Q: What is the target?

A: It is RsfS, a ribosomal silencing factor from Bacillota.

Q: Here is its sequence: MRRREGKSSRHEPGEEGTRLTELEVAIRAAQAAEGKKAERVVILDMRPLTVVTDYFVICSGQSMPQVRAIARGIEEALEKDGVRLRRREGDDRSSWILLDFGGVVVHVFHHAEREYYDLERLWADAPRVEWSPVST

The starting antibody Fv is: VH: QVQLQQWGAGLLKPSETLSLTCAVYGGSLIWKLWSWIRQPPGKGLEWIGEIMPQVLILYNPSLKSRVTMSVDTSKNQFSLKVSSVTAADTAVYFCARAFDLGGGLDVWGKGTTVTVSS VL: QSVLTQPPSASGTPGQRVSISCSGSSSDVLYTPVWWYQQLPGTAPKLLIFNDDEDPSGVPDRFSGSKSGTSASLAISGLRSEDEADYYCAALVDKEGVEVFGTGTKVTVL

Modelled complex:
């Protein structure tokens, strides 16, 4: 498989340091969030709508400590898979943590802030990705 | 260190459009919330709106019909327009960055004084 | 529109403790972070970052914030003349999708 170059590039195949597709990264982020008991974990396909990323993963926690635990859990899971975090926005006081993995951007909200910003309504035209909580 | 520099016309007549620009130095606009706030003379602070480029724009409902915010990513700038101004729009206008993606404004411009003549 | 109410003024002598309340409706403060800003005369507001000496915008340990029910409080212990300023709370309100600033409190050092 070849490394994908831009949105139309094809992925190169299988060897050590296996390169995940952006969709596979999004699904693994969502699975990690589910493993931390995040609420309403959704994946939005942003490719038809914007050039800044391929996928949003949106999820929420019921408390500030849970939001931080979800975000850290996603970072750790993707690091184990060789996916580097490019940028994190938000700190220990943040009700919204943004994790930029390049082709995947993860939004971890406190549940009240999720209702306020309502990204799913703002991006209602983005297709939802179906995914399984159980990894192989 | 992120720094904000803001400018725009400071004296307007009623019914004109206020136009302000804020340039961001030492950081990127993307994945951050960028806000406009105003303060009438001797009064408190009023939030106008916020933008995260290509993600969201939110406006104060009391101003929403007259306010437009925009971003020029090539210049690393964001802007505010307020249409149909009256004397009630006289204020110091600040741009700011929300540190917390839910409301903390940790970097502020120095302010632009806007006066709408009577 | 939601309003976050603060006392219009508060005062103390040097060394005293001053507290500033910030109150909203029963739902406006319960679920969102409350932020505090200090505004010195003629300047932009400054976000108060409690207990963070590593951040240049952080405040001395004598500044603290707390939240209980539908209200929040800023406390200044060991009041000093440089603390004389206007202070604003702020929070996100759930209904309109807007950040609301409190009405403001002028702190005077006697």
């Amino acid at each position: 498989m070849r490394r994908r170059e831009g949105k139309s590039s094809r992925h190169e195949p299988g060897e050590e340091g296996t390169r995940l597709t952006e969709l596979e990264v999004a699904i693994r982020a969502a699975q990690a969030a589910e493993g931390k008991k995040a609420e309403r974990v959704v994946i939005l396909d942003m490719r038809p709508l914007t050039v800044v990323t391929d996928y949003f993963v949106i999820c929420s926690g019921q408390s500030m400590p849970q939001v931080r635990a979800i975000a850290r859990g996603i970072e750790e899971a993707l690091e184990k898979d060789g996916v580097r975090l490019r940028r994190r926005e938000g700190d220990d006081r943040s009700s919204w943590i943004l994790l930029d993995f390049g082709g995947v951007v993860v939004h971890v909200f406190h549940h009240a802030e999720r209702e306020y910003y309502d990204l799913e309504r703002l991006w209602a035209d983005a297709p939802r990705v179906e995914w399984s909580p159980v990894s192989t | 260190q992120v720094q904000l520099q803001q400018w725009g016309a400071g004296l307007l007549k009623p019914s004109e459009t206020l136009s302000l620009t804020c340039a961001v130095y030492g950081g990127s606009l993307i994945w951050k919330l960028w806000s406009w706030i105003r303060q009438p003379p001797g009064k408190g602070l009023e939030w106008i709106g916020e933008i995260m480029p290509q993600v969201l724009i939110l406006y104060n409902p009391s101003l929403k019909s007259r306010v437009t915010m925009s971003v020029d990513t090539s210049k690393n700038q964001f802007s505010l327009k307020v249409s149909s101004v009256t004397a009630a729009d006289t204020a110091v206008y600040f741009c700011a960055r929300a540190f917390d993606l839910g409301g903390g404004l940790d970097v502020w411009g120095k302010g632009t004084t806007v006066t709408v003549s009577s | 529109q939601s309003v976050l109410t603060q006392p219009p003024s508060a005062s103390g002598t040097p060394g005293q403790r001053v507290s500033i309340s910030c109150s909203g409706s029963s739902s406006d403060v319960l679920y969102t972070p409350v932020w505090w800003y200090q505004q010195l005369p003629g300047t932009a507001p400054k976000l108060l970052i409690f207990n963070d000496d590593e951040d240049p915008s952080g405040v001395p340990d004598r500044f603290s914030g707390s939240k209980s029910g539908t209200s929040a409080s800023l406390a200044i212990s060991g009041l000093r003349s440089e603390d004389e300023a206007d202070y604003y709370c702020a929070a996100l309100v759930d209904k309109e999708g807007v950040e609301v600033f409190g009405t403001g409190t002028k702190v005077t050092v006697l």

Where does it sit?

A: The modelled site spans target strands bearing E89, W96 and L98, a helical patch around Y116 and Y117, and nearby loops. Every structure here is computed, and each verdict on binding comes from those models rather than from measurement. HC and LC mark the binder's heavy and light chains, each numbered sequentially.

Q: The first step is HC L101E. What does that leucine do?

A: From CDR-H3, it rests against target W96 and makes a backbone hydrogen bond to Y117. The variant is a far poorer predicted binder, with no reliable pose. A charge probably suits this aromatic surface badly.

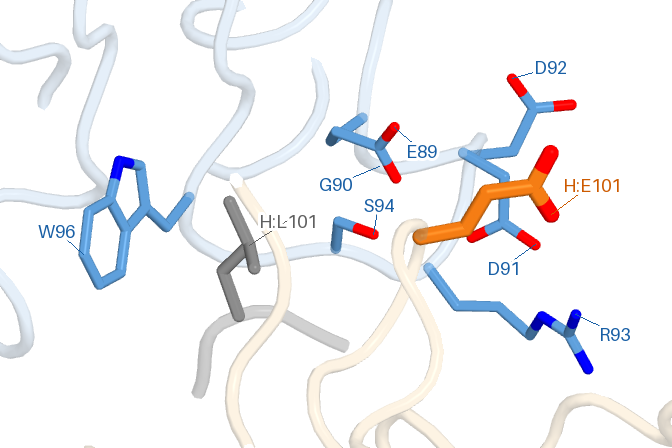
HC L101E overlaid on the earlier pose near target E89, D91 and W96, with the old side chain gray, the new one orange and target residues blue. The close-ups each come from a single predicted structure, whose polar contacts are dashed; a bond that most other predictions lack is treated as absent in the text.

Q: What about HC L56D with HC G102E?

A: L56 in CDR-H2 contacts target W96, Y117 and L119, while G102 in CDR-H3 grazes S95 and Y117. Together the edits give a much poorer predicted binder that cannot be confidently placed. Burying aspartate may be costly, but either edit could be responsible.

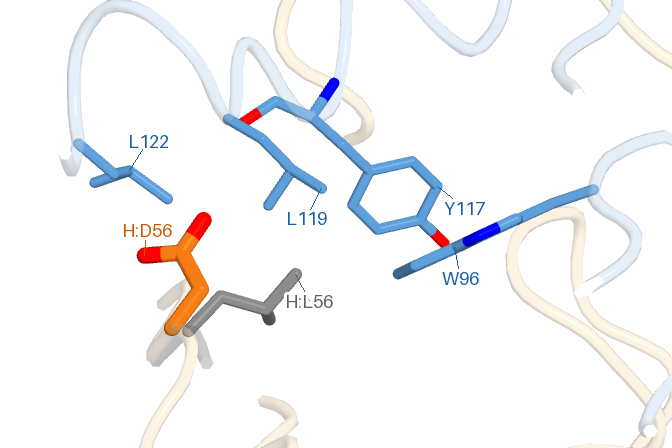
HC L56D overlaid on the earlier pose among target W96, Y117, L119 and L122.

Q: And LC Y31R?

A: This CDR-L1 tyrosine only brushes target H110 and A112. Predicted binding is about the same, so the start remains the current lead. Arginine skims A112, and HC W31 gains contact with target E89. LC position 31 seems peripheral.

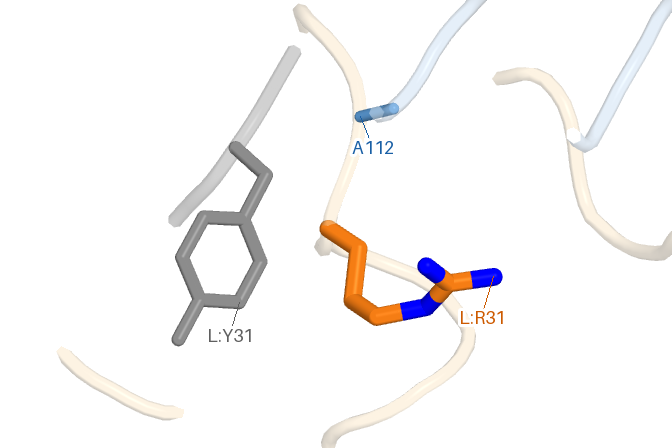
LC Y31R beside target A112.

Q: How do HC L58W and LC I49W fare together?

A: L58 in CDR-H2 lies against target Y116 and Y117, while framework I49 has no consistent target contact. This is a far poorer predicted binder, lacking a dependable pose. The large rings might crowd either the interface or the antibody's own fold.

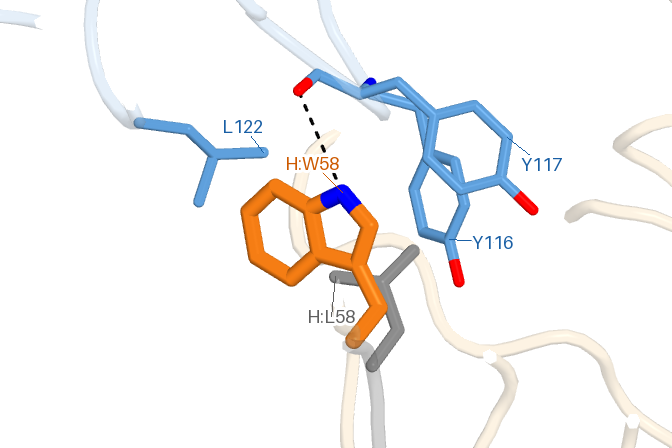
HC L58W with target Y116, Y117 and L122.

Q: What happens with HC W31F and HC E50V?

A: W31 in CDR-H1 nestles against target V52, L98, D100 and V105, hydrogen bonding to that aspartate. HC E50 in CDR-H2 just reaches target Y116 and Y117. Predicted binding is much poorer, and no convincing pose emerges. Phenylalanine lacks tryptophan's ring NH, which may matter, though the edits' effects cannot be separated.

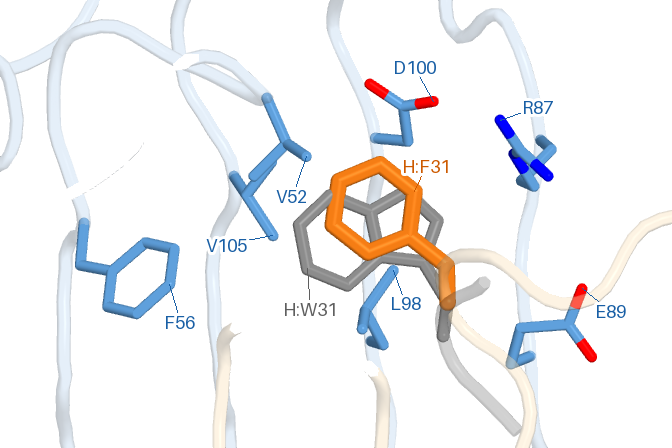
HC W31F among target V52, L98, D100 and V105.

Q: What about LC G97Q with LC V98A?

A: In CDR-L3, G97 makes a backbone hydrogen bond to target Y116, which V98 grazes. The pair makes a better predicted binder and becomes the current lead. Q97 hydrogen bonds to the backbone of target Y116 and Y117, and A98 makes a backbone bond to Y116, although HC L101 loses its bond to Y117. The new bonds plausibly outweigh that loss, but neither edit earns sole credit.

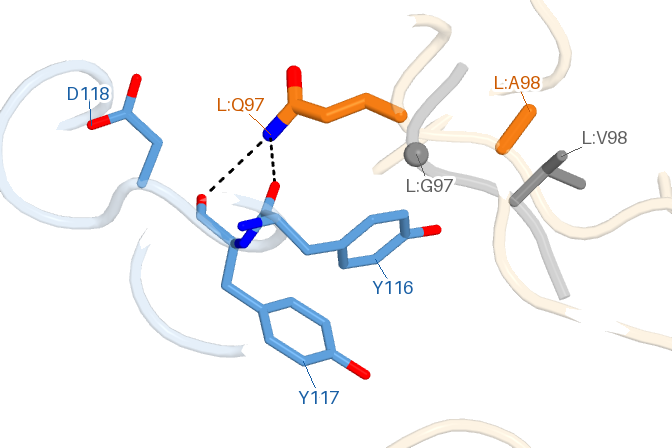
LC G97Q and V98A beside target Y116, Y117 and D118.

Q: How does LC L92V compare with that?

A: L92 in CDR-L3 leans on target Y116. The variant is neither a better nor a poorer predicted binder, and is not kept. Valine preserves the contact, which may be enough here. Elsewhere, LC Q97 loses its bond to target Y117, and HC K32 nears the similarly charged target R87.

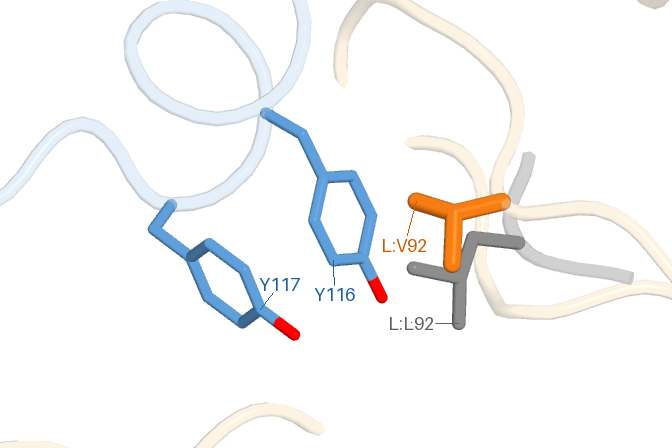
LC L92V near target Y116 and Y117.

Q: And HC L101I with HC G102E?

A: L101 now contacts target W96, and G102 brushes Y117. The result is a far poorer predicted binder whose placement is uncertain. Isoleucine's branching may fit badly, or the loop may need glycine's small size and flexibility. Both steps containing G102E fare badly, but neither isolates it.

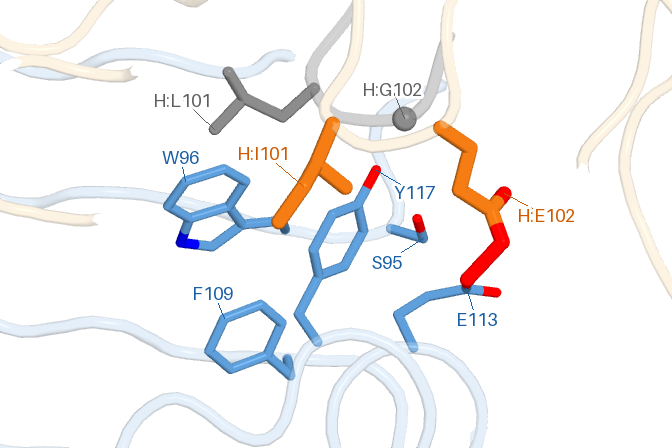
HC L101I and G102E near target S95, W96, E113 and Y117.

Q: What does HC K32Y do?

A: It replaces a CDR-H1 lysine that lies against target E89 in a salt bridge. This edit alone yields a much poorer predicted binder, without a trustworthy pose. Tyrosine cannot supply the positive charge, suggesting that the pairing matters.

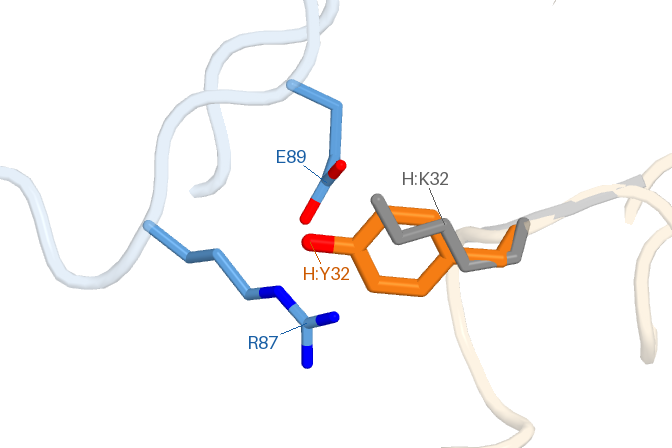
HC K32Y overlaid on the earlier pose beside target R87 and E89.

Q: And HC W31D together with HC K32Y?

A: K32 pairs with target E89, while W31 now reaches target R87 and E89 besides its original partners. Predicted binding is again far poorer, with no settled pose. Aspartate near target E89 and D100 could be repelled, but K32Y alone could explain the outcome.

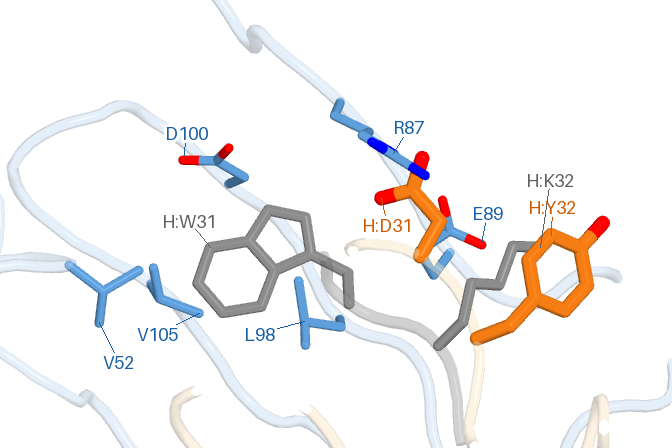
HC W31D and K32Y overlaid on the earlier pose near target R87, E89, L98 and D100.

Q: What about HC W31I with HC L58Q?

A: W31 covers the patch around target L98, and L58 meets target Y116 and Y117. This too is a far poorer predicted binder, with no reliable placement. Isoleucine offers less surface and glutamine is more polar, so either could weaken the packing.

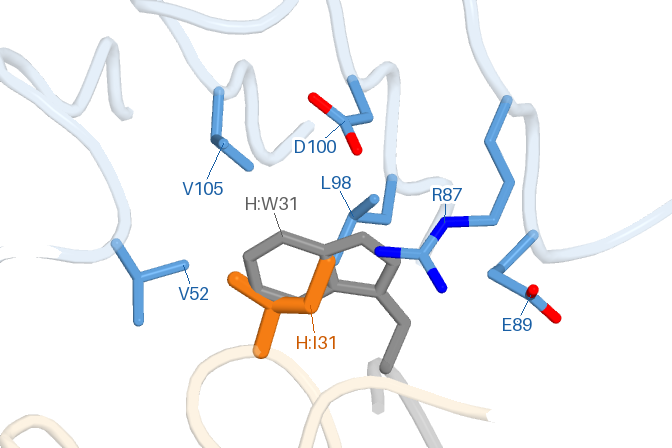
HC W31I among target V52, L98, D100 and V105.

Q: How does LC Y31G fare?

A: In the current lead, the tyrosine rests on target A112. Removing it gives a better predicted binder, and the edit is carried forward. Glycine makes no lasting target contact, so contacts do not explain the gain. Since arginine changed little earlier, glycine's backbone freedom may be what helps.

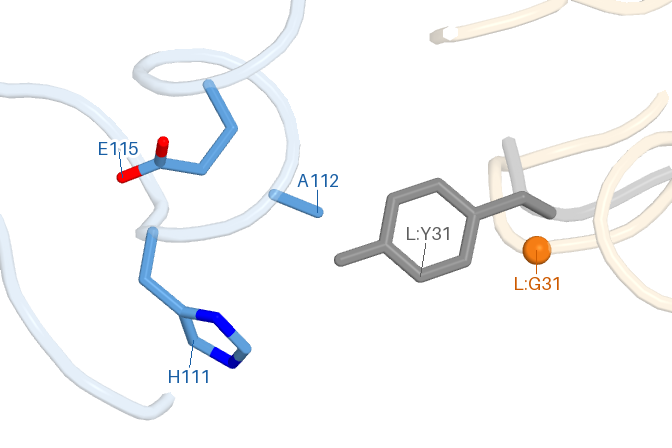
LC Y31G near target H111, A112 and E115.

Q: And LC F50H?

A: This framework phenylalanine sits against target R93. The variant is a comparable predicted binder, so F50 stays. Histidine loses the contact, which apparently contributes little.

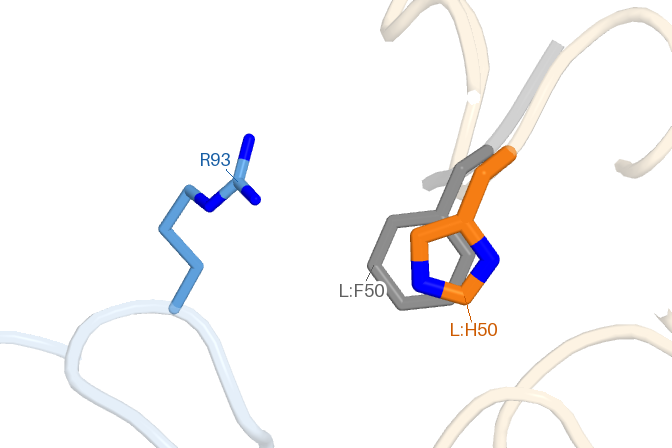
LC F50H with target R93.

Q: What about LC E54D?

A: E54 in CDR-L2 lightly touches target R93. Predicted binding is essentially unchanged, and the current lead stands. Aspartate keeps the charge and the glancing contact, probably explaining the tolerance. HC D100 also gains a hydrogen bond to the backbone of target S95.

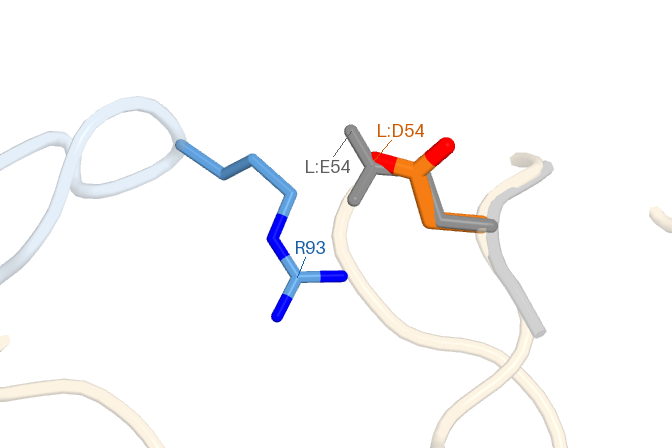
LC E54D beside target R93.

Q: How about HC Q54G with LC D94I?

A: Q54 in CDR-H2 hydrogen bonds to target T50 and contacts V52, while D94 in CDR-L3 skims target A112 and Y116. A better predicted binder results, and both edits are kept. Glycine holds T50 through a backbone hydrogen bond, and isoleucine settles against target A112, E115 and Y116. Added packing and less negative charge near E115 may help, though neither edit is isolated.

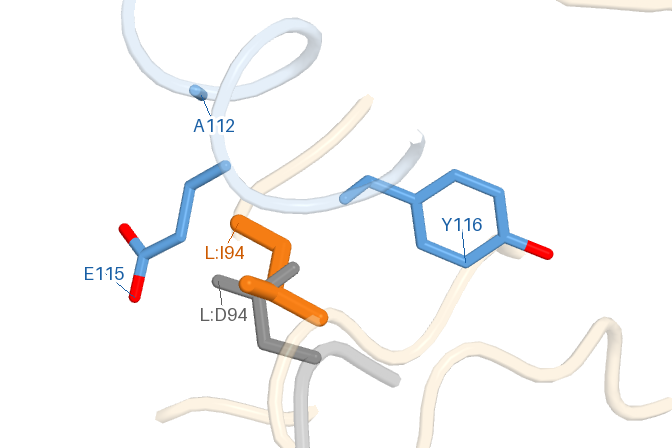
LC D94I with target A112, E115 and Y116.

Q: Which design is best overall?

A: The one carrying HC Q54G and LC Y31G, D94I, G97Q and V98A. It is a far better predicted binder than the start, with a confidently modelled interface.

Its sequence is: VH: QVQLQQWGAGLLKPSETLSLTCAVYGGSLIWKLWSWIRQPPGKGLEWIGEIMPGVLILYNPSLKSRVTMSVDTSKNQFSLKVSSVTAADTAVYFCARAFDLGGGLDVWGKGTTVTVSS VL: QSVLTQPPSASGTPGQRVSISCSGSSSDVLGTPVWWYQQLPGTAPKLLIFNDDEDPSGVPDRFSGSKSGTSASLAISGLRSEDEADYYCAALVIKEQAEVFGTGTKVTVL

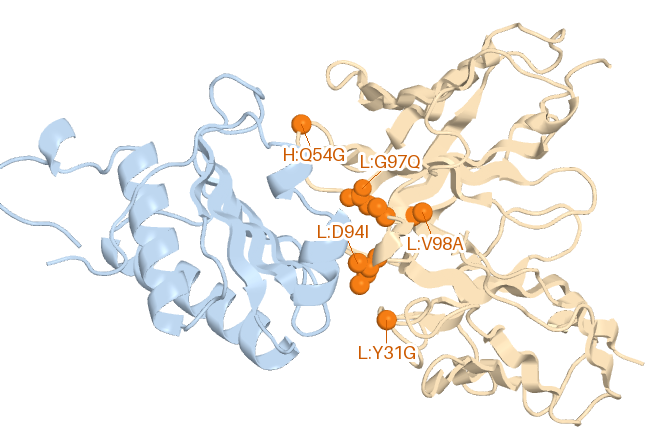
The whole final complex, with the target pale blue, the binder pale orange and side chains that differ from the start as orange spheres.

Q: So what does this target want from a binder?

A: The predictions favor nonpolar packing around target W96 and a positive charge beside E89. Single edits support leucine at HC 101 and lysine at HC 32 in those roles. Paired edits suggest, less firmly, keeping HC W31 over the strands, HC L56 and L58 around target Y117, and glycine at HC 102.

Around target Y116, they favor backbone hydrogen bonding through LC Q97 and A98, plus a nonpolar side chain at LC 94, seen together with glycine at HC 54. Glycine also suits LC 31, while LC 50, 54 and 92 tolerate modest changes. They argue against putting acidic residues on the hydrophobic patch, reshaping its closely packed HC partners, or giving up the salt bridge to target E89.